A surface that mixes acidic side chains, an arginine and patches of hydrocarbon poses a chemical problem: a binder has to cover the greasy parts without leaving charged groups stripped of water and short of a partner. The site here lay on the iron donor protein CyaY from Candidatus Lambdaproteobacteria, and the binder was a 114-residue nanobody (VHH). All structures and changes in binding described here were computed, and none came from an experiment.

Target sequence (possibly one domain of the protein): MFAAGLIQDYFLRLDKRIYPASGLVAKAKIRGIPLEPADFVRLTKEVYDRIFDAFEDYDPDLVEAFESSDNVRITFSSGTVFVINRQRPLSQLWLATKKQGLHFNYDPDQDLWVADKTGEEFFKVLAREITQTLGQPFNF

Starting nanobody: QVQLVESGGGLVQAEGSLRLSCLVSGDGFITGRLGWYRQAPGKQREFVARIIFGDIKFYADSVRGRFTISKDNSKKTLYLQMGSLQPEDTAVYYCRLRSSPVYWGQGTQVTVSS

Modelled complex:
């Protein structure tokens, strides 16, 4: 059984935690471009491959990444879990960390995946979150 | 060491065409990310086109439908076919290769007269 439905529900719960329904004026999101489905998969495969390559040098008892279907889970010895997920209908990568859920669009001008709310680059965000969770420097 | 050498620039009348070439010497052409950028006088360098995996192509809105990016792996050459050229396309055109690190060519001048 792929846990795709459970993974999607996990992201929805984290999104509610990070975007409270407080009536605050919403910041305009940075728009993405539509991608053909096969192109989206090929581009995001590079992202997944880079994540796994980065963990080759780390003690798996401390932190470890696993892939299933459309998601990657990063599990820390503390019990914290990060989830990266392909959102195919939106041509987005989604990242759920302990602190936040973020949605990333491919920006062909920069050849980077950038957060739709902040414009921050995907690996910069992920490296910062992993560093904070491990308590030691982590780089891609 | 990787080097990128652009050629094919020049003076052309509006509505004319040019083909730019970027010859890549050294490693990284096959697996790297390739693109074209341009810089007009007094403006920031801007994205023009990108080709990924030899078949996924992106274009700036200002050139979509007029320019075509392509590459030839056997010649290690990136191309930009520019059609329906307008004076606003006047710029120095640069090829870019990202393969950790990023490499830039020296640029080739394209001037479109009205």
């Amino acid at each position: 059984m792929f846990a795709a439905g459970l993974i999607q529900d996990y992201f929805l719960r984290l999104d509610k935690r990070i975007y409270p329904a407080s009536g605050l004026v919403a910041k305009a999101k940075i728009r993405g471009i539509p991608l053909e489905p096969a192109d989206f998969v090929r581009l995001t495969k590079e992202v997944y491959d880079r994540i796994f390559d980065a963990f080759e040098d780390y003690d798996p008892d401390l932190v470890e990444a696993f892939e299933s279907s459309d998601n990657v889970r990063i599990t820390f010895s503390s019990g914290t879990v990060f989830v990266i997920n392909r959102q195919r209908p939106l041509s987005q990568l989604w990242l759920a960390t302990k602190k936040q859920g973020l949605h990333f669009n491919y920006d062909p001008d920069q050849d980077l995946w950038v957060a739709d709310k902040t414009g921050e680059e995907f690996f910069k965000v992920l490296a910062r979150e992993i560093t904070q969770t491990l308590g030691q420097p982590f780089n891609f | 060491q990787v080097q990128l050498v652009e050629s094919g620039g020049g003076l052309v009348q509006a509505e004319g065409s040019l083909r730019l070439s970027c010859l890549v010497s050294g490693d990284g052409f096959i697996t790297g990310r390739l693109g074209w950028y341009r810089q007009a006088p007094g403006k920031q360098r801007e994205f023009v086109a990108r080709i990924i995996f030899g078949d996924i192509k992106f274009y700036a809105d200002s050139v979509r439908g007029r320019f075509t990016i392509s590459k030839d792996n056997s010649k290690k050459t990136l191309y930009l076919q520019m059609g329906s050229l307008q004076p606003e396309d006047t710029a120095v055109y640069y090829c870019r290769l990202r393969s950790s690190p990023v490499y830039w060519g020296q640029g080739t001048q394209v001037t479109v007269s009205s």

Numbering runs sequentially along each chain and follows no antibody scheme. The target presented helical residues D39, R42, L43 and E46, strand residues Y106, D111 and L112, and loop residues L35, P108, D109 and Q110. In the starting model, the binder's CDR2 reached across the helical residues and nearby hydrophobic ones, its R33 and R98 formed salt bridges with target acids, and its framework Y37 and F47 met the loop around target D109. Each candidate was made from the best design so far and compared with it. Mutations always refer to the binder.

I56→L/P101→G gave a better predicted binder. In CDR2, I56 had rested against target D39, and leucine kept that contact while also reaching L43. Binder F53 gained a contact with L43 too, while I52 lost its own. Leucine branches farther from the backbone than isoleucine, which may suit this helical surface. Position 101 in CDR3 had no lasting target contact as either proline or glycine. Neither mutation could be credited alone, and both were carried forward.

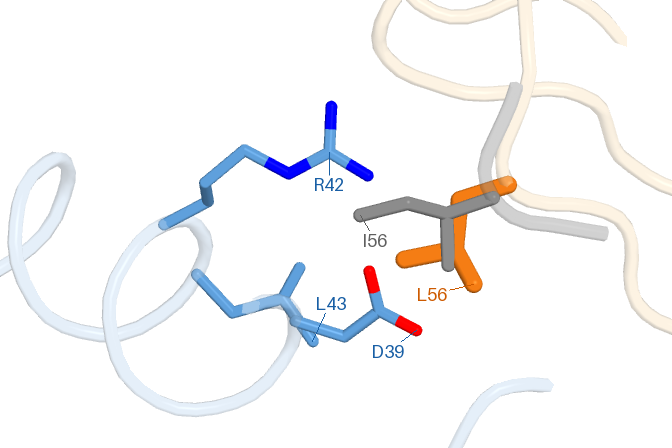
I56→L beside target D39, R42 and L43, with the old side chain in gray, the new one in orange and target residues in blue. Throughout, dashed lines are the polar contacts of just the one model drawn; the description keeps to bonds found in a majority of the models.

With G32→A in CDR1, predicted binding was essentially unchanged. Neither residue was in steady contact with the target, so the added methyl group apparently had little to gain or disturb. Glycine stayed.

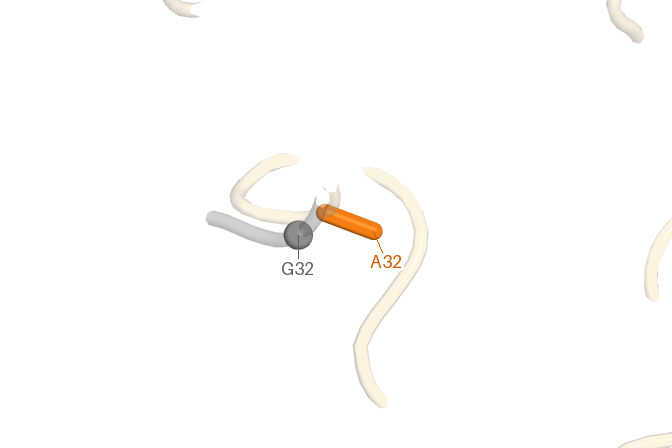
G32→A, with no target residue near enough to be drawn.

D55→G was predicted to destabilize the complex greatly. The CDR2 aspartate had formed a salt bridge with target R42, and the glycine variant could not be placed on the target with confidence. Losing the arginine's charge partner was a likely cause, though glycine may also have loosened the loop. D55 was retained.

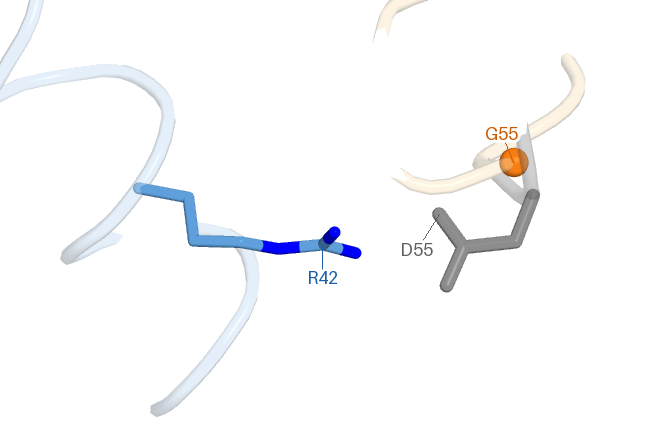
D55→G near target R42, with the variant superimposed on the earlier design's pose.

F58→V produced a much poorer predicted binder. This CDR2 phenylalanine had lain against target I33, L35, Y106 and P108, and no reliable binding mode emerged with valine. Valine is also hydrophobic, but it probably lacked the reach and broad face needed to span that patch. The mutation was dropped.

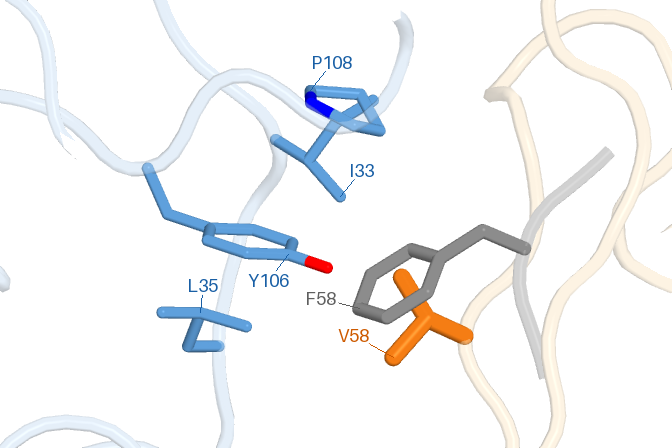
F58→V with target I33, L35, Y106 and P108.

After V102→D in CDR3, predicted binding was stronger. Neither valine nor aspartate made a persistent contact with the target, so the contacts did not explain the gain. D102 joined the best design so far.

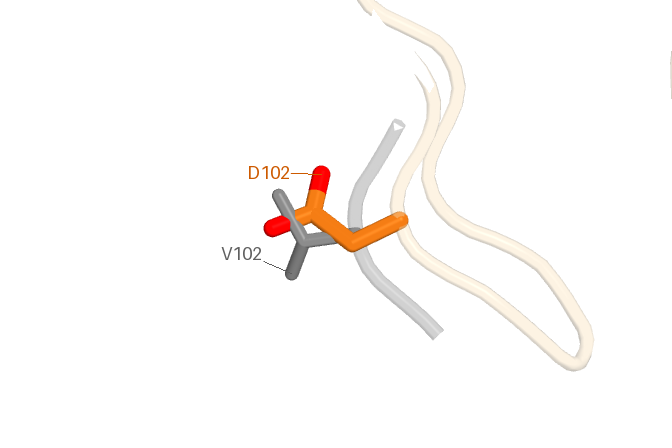
V102→D, which has no target residue close enough to show.

R33→H in CDR1 was predicted to stabilize the complex. Arginine had formed salt bridges with target E46 and D111 and packed against D111, whereas histidine hydrogen-bonded to both acids and packed against both. A compact polar ring may have fitted between them better than a long charged chain.

Other contacts shifted as well. Binder Y37 and R98 picked up hydrogen bonds to the backbone of target D109 and D111, respectively, and I52 returned to L43, while binder R50 lost its bond to the D109 backbone. H33 was carried forward.

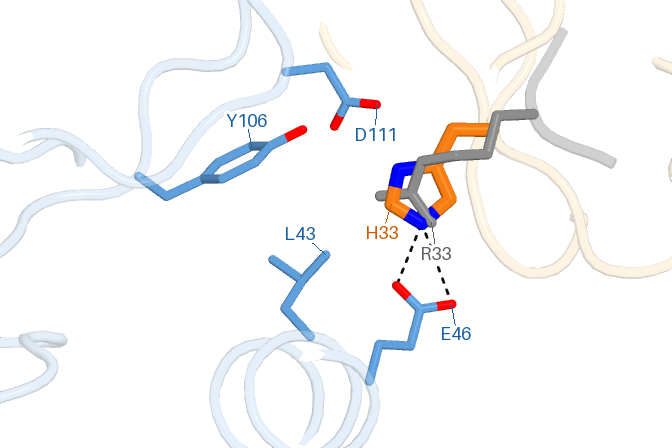
R33→H among target L43, E46, Y106 and D111.

Predicted binding was far weaker with L56→A. Leucine had covered target D39 and L43, but alanine only grazed D39. The methyl group seemed too short to bury this part of the helical surface, and leucine was kept.

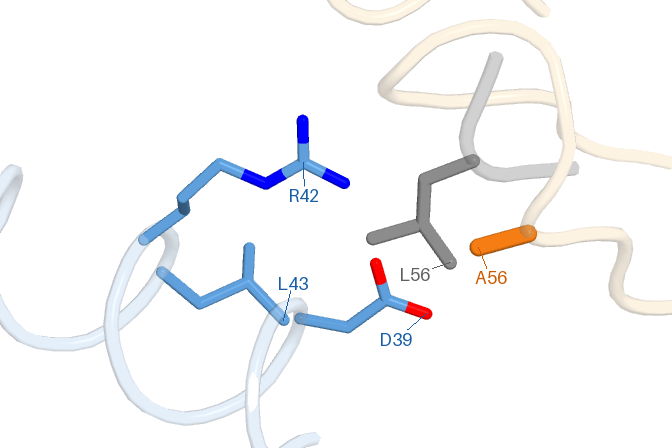
L56→A beside target D39, R42 and L43.

F53→L in CDR2 made a much poorer predicted binder. Phenylalanine had packed against target R42, L43 and E46. Leucine held on to R42 and L43 and added a backbone hydrogen bond with R42, but it no longer reached E46, and binder L56 lost contact with L43. The flat ring probably covered the hydrocarbon portions of these side chains more fully and helped seat its neighbor, which the new hydrogen bond did not make up for. F53 remained.

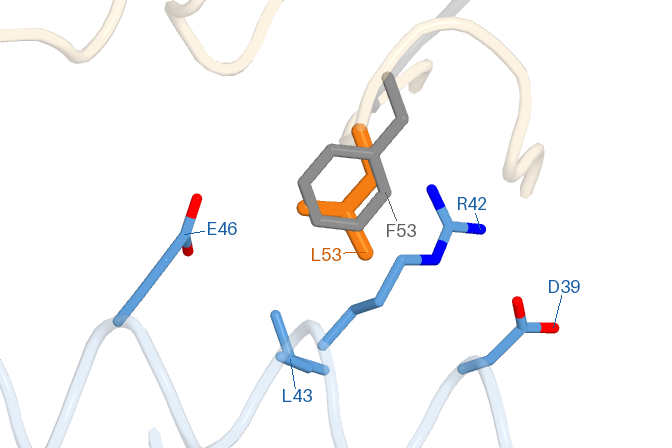
F53→L against target D39, R42, L43 and E46, with the old binder superimposed on the new pose.

The pair F53→L/R98→L was predicted to destabilize the complex severely. L53 behaved as before, and binder L56 again lost target L43. In CDR3, R98 had held target D111 through a salt bridge, packing and a hydrogen bond to its backbone, whereas leucine hardly met it. Since F53→L had already caused a large predicted loss, the cost of R98→L could not be separated out. Neither was adopted.

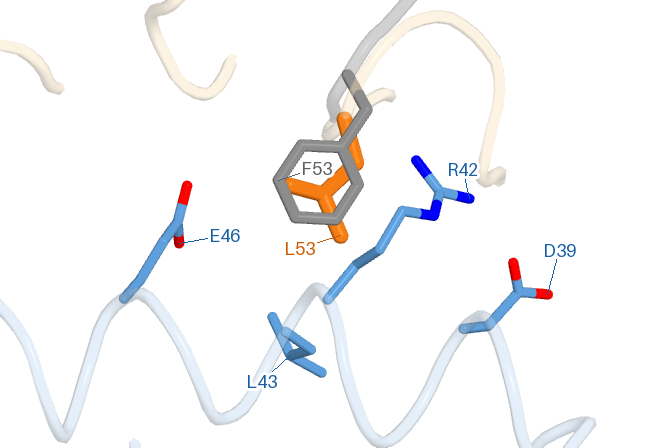
F53→L from the double mutant, with target D39, R42, L43 and E46.

With R98→Y, predicted binding was weaker. Arginine's hold on target D111 gave way to glancing contacts with D111 and the target's own R50. Tyrosine can donate a hydrogen bond but has no positive charge, which likely made it a poorer partner for the aspartate. Arginine stayed in place.

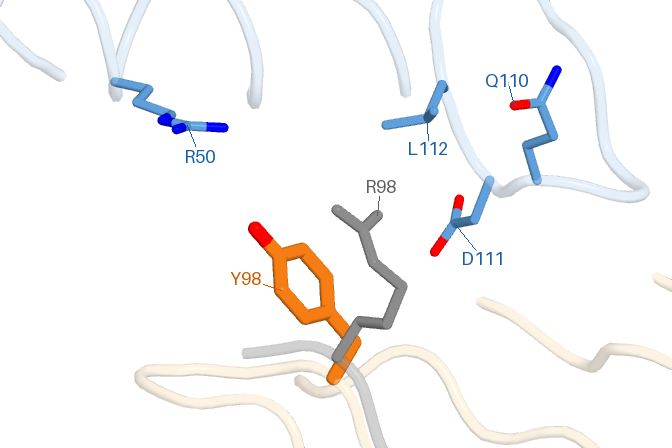
R98→Y near target R50, Q110, D111 and L112.

L56→W yielded a far poorer predicted binder. Leucine had fitted against target D39 and L43, but the tryptophan variant had no dependable modelled position on the target. Together with the alanine result, this suggested a space that suits a medium-sized side chain and is too tight for an indole. The mutation was discarded.

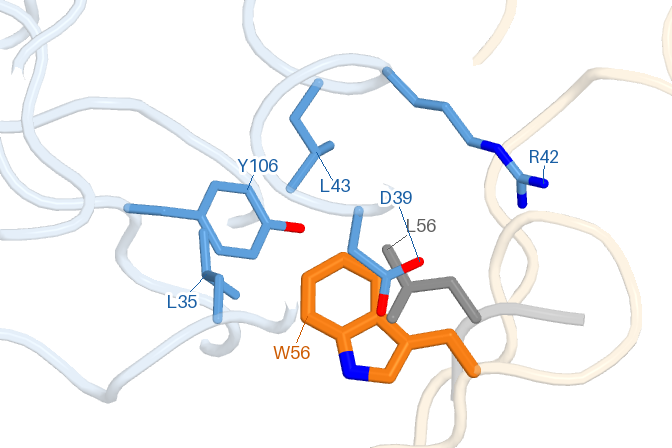
L56→W amid target L35, D39, R42, L43 and Y106.

R98→E left predicted binding much weaker. The arginine's bonds to target D111 gave way to a model too uncertain to read for contacts. A carboxylate here would be expected to repel D111, in keeping with a position that prefers positive charge. R98 was retained.

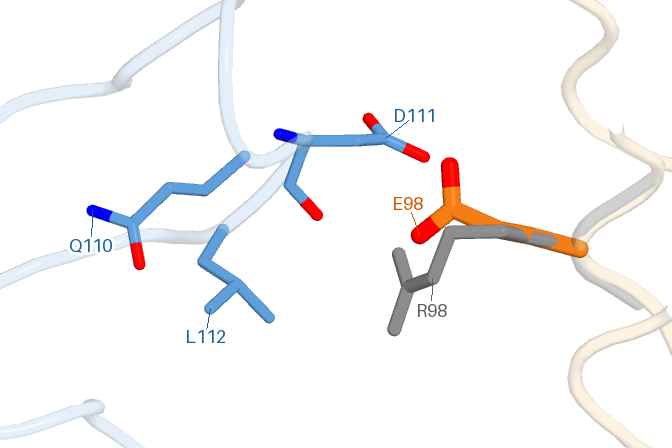
R98→E by target Q110, D111 and L112, with the variant overlaid on the earlier design's pose.

H33→F was predicted to destabilize the complex sharply. Histidine had hydrogen-bonded to target E46 and D111, and with phenylalanine the binder found no convincing placement. Unlike histidine or the original arginine, a phenyl ring cannot donate hydrogen bonds, so it may have crowded two acids without satisfying either. H33 stayed.

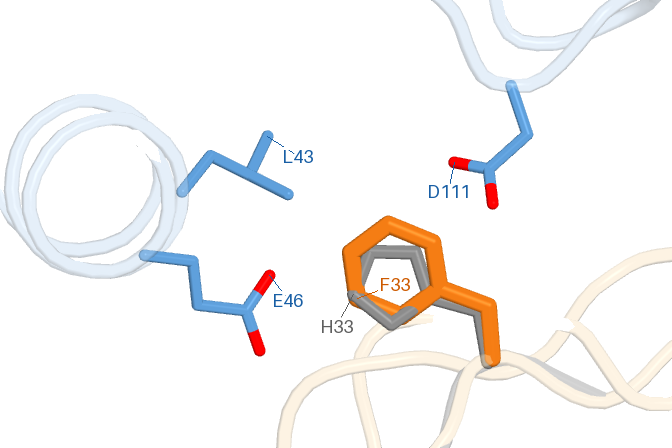
H33→F with target L43, E46 and D111, the variant being overlaid on the earlier design's pose.

Combining H33→Y/F58→S gave a much poorer predicted binder. H33 had bridged target E46 and D111, and F58 had by then been resting on L35, Y106 and P108. No trustworthy arrangement of the variant was obtained. Tyrosine may have been too bulky between the acids and serine too small and polar for the hydrophobic patch, but their effects could not be told apart. Both were set aside.

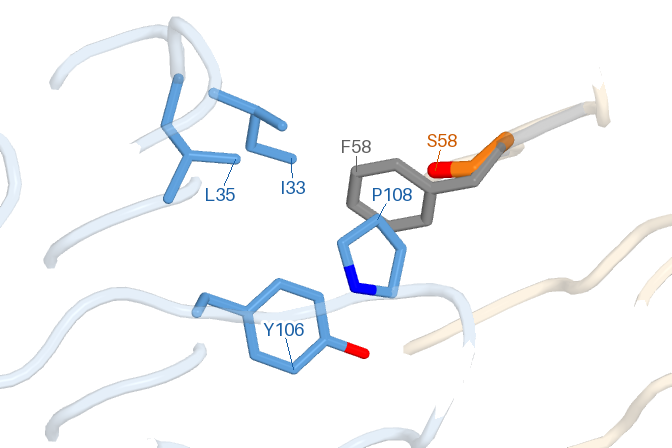
F58→S from the double mutant, shown with target I33, L35, Y106 and P108.

For F58→R/R96→K, predicted binding was far weaker. F58 had covered target L35, Y106 and P108, while R96 in CDR3 had only brushed Q110, and the variant's docking was uncertain. Putting a charge on the hydrophobic patch seemed the likelier problem, although R96→K was never tried alone. Neither mutation was kept.

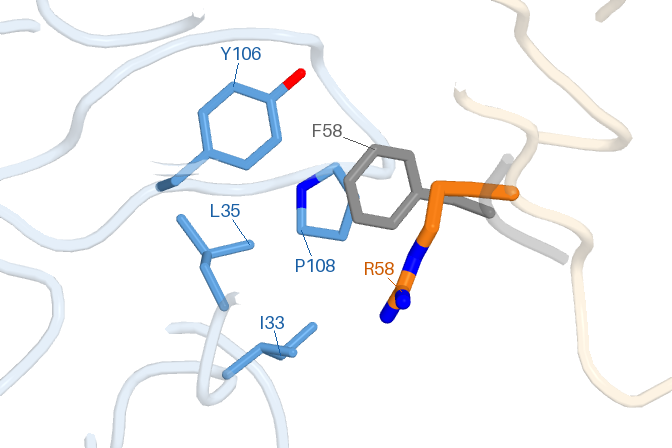
F58→R from the double mutant, beside target I33, L35, Y106 and P108.

The best design overall carried R33→H/I56→L/P101→G/V102→D. It was a far better predicted binder than the starting nanobody, and its interface was modelled with confidence.

Final nanobody: QVQLVESGGGLVQAEGSLRLSCLVSGDGFITGHLGWYRQAPGKQREFVARIIFGDLKFYADSVRGRFTISKDNSKKTLYLQMGSLQPEDTAVYYCRLRSSGDYWGQGTQVTVSS

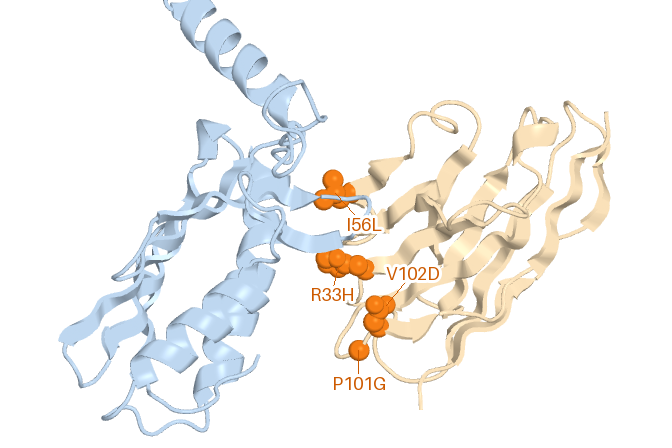
The whole final complex, with the target in pale blue, the binder in pale orange and the side chains that differ from the start as orange spheres.

Against this target, the predictions favored close hydrophobic coverage by CDR2: phenylalanine at 58 over target L35, Y106 and P108, phenylalanine at 53 across R42, L43 and E46, and a medium aliphatic residue such as leucine at 56 against D39 and L43. They also favored matched polar partners, with aspartate at 55 for target R42, arginine at 98 for D111, and a compact hydrogen-bond donor, histidine, at 33 between E46 and D111. Binder Y37, F47, R50 and I52 completed the modelled interface but were never varied. G101 and D102 came with predicted gains without making steady contacts.

The predictions argued against shrinking 53, 56 or 58, putting tryptophan at 56, placing a nonpolar ring at 33, and removing the charge at 55 or 98 or reversing it at 98.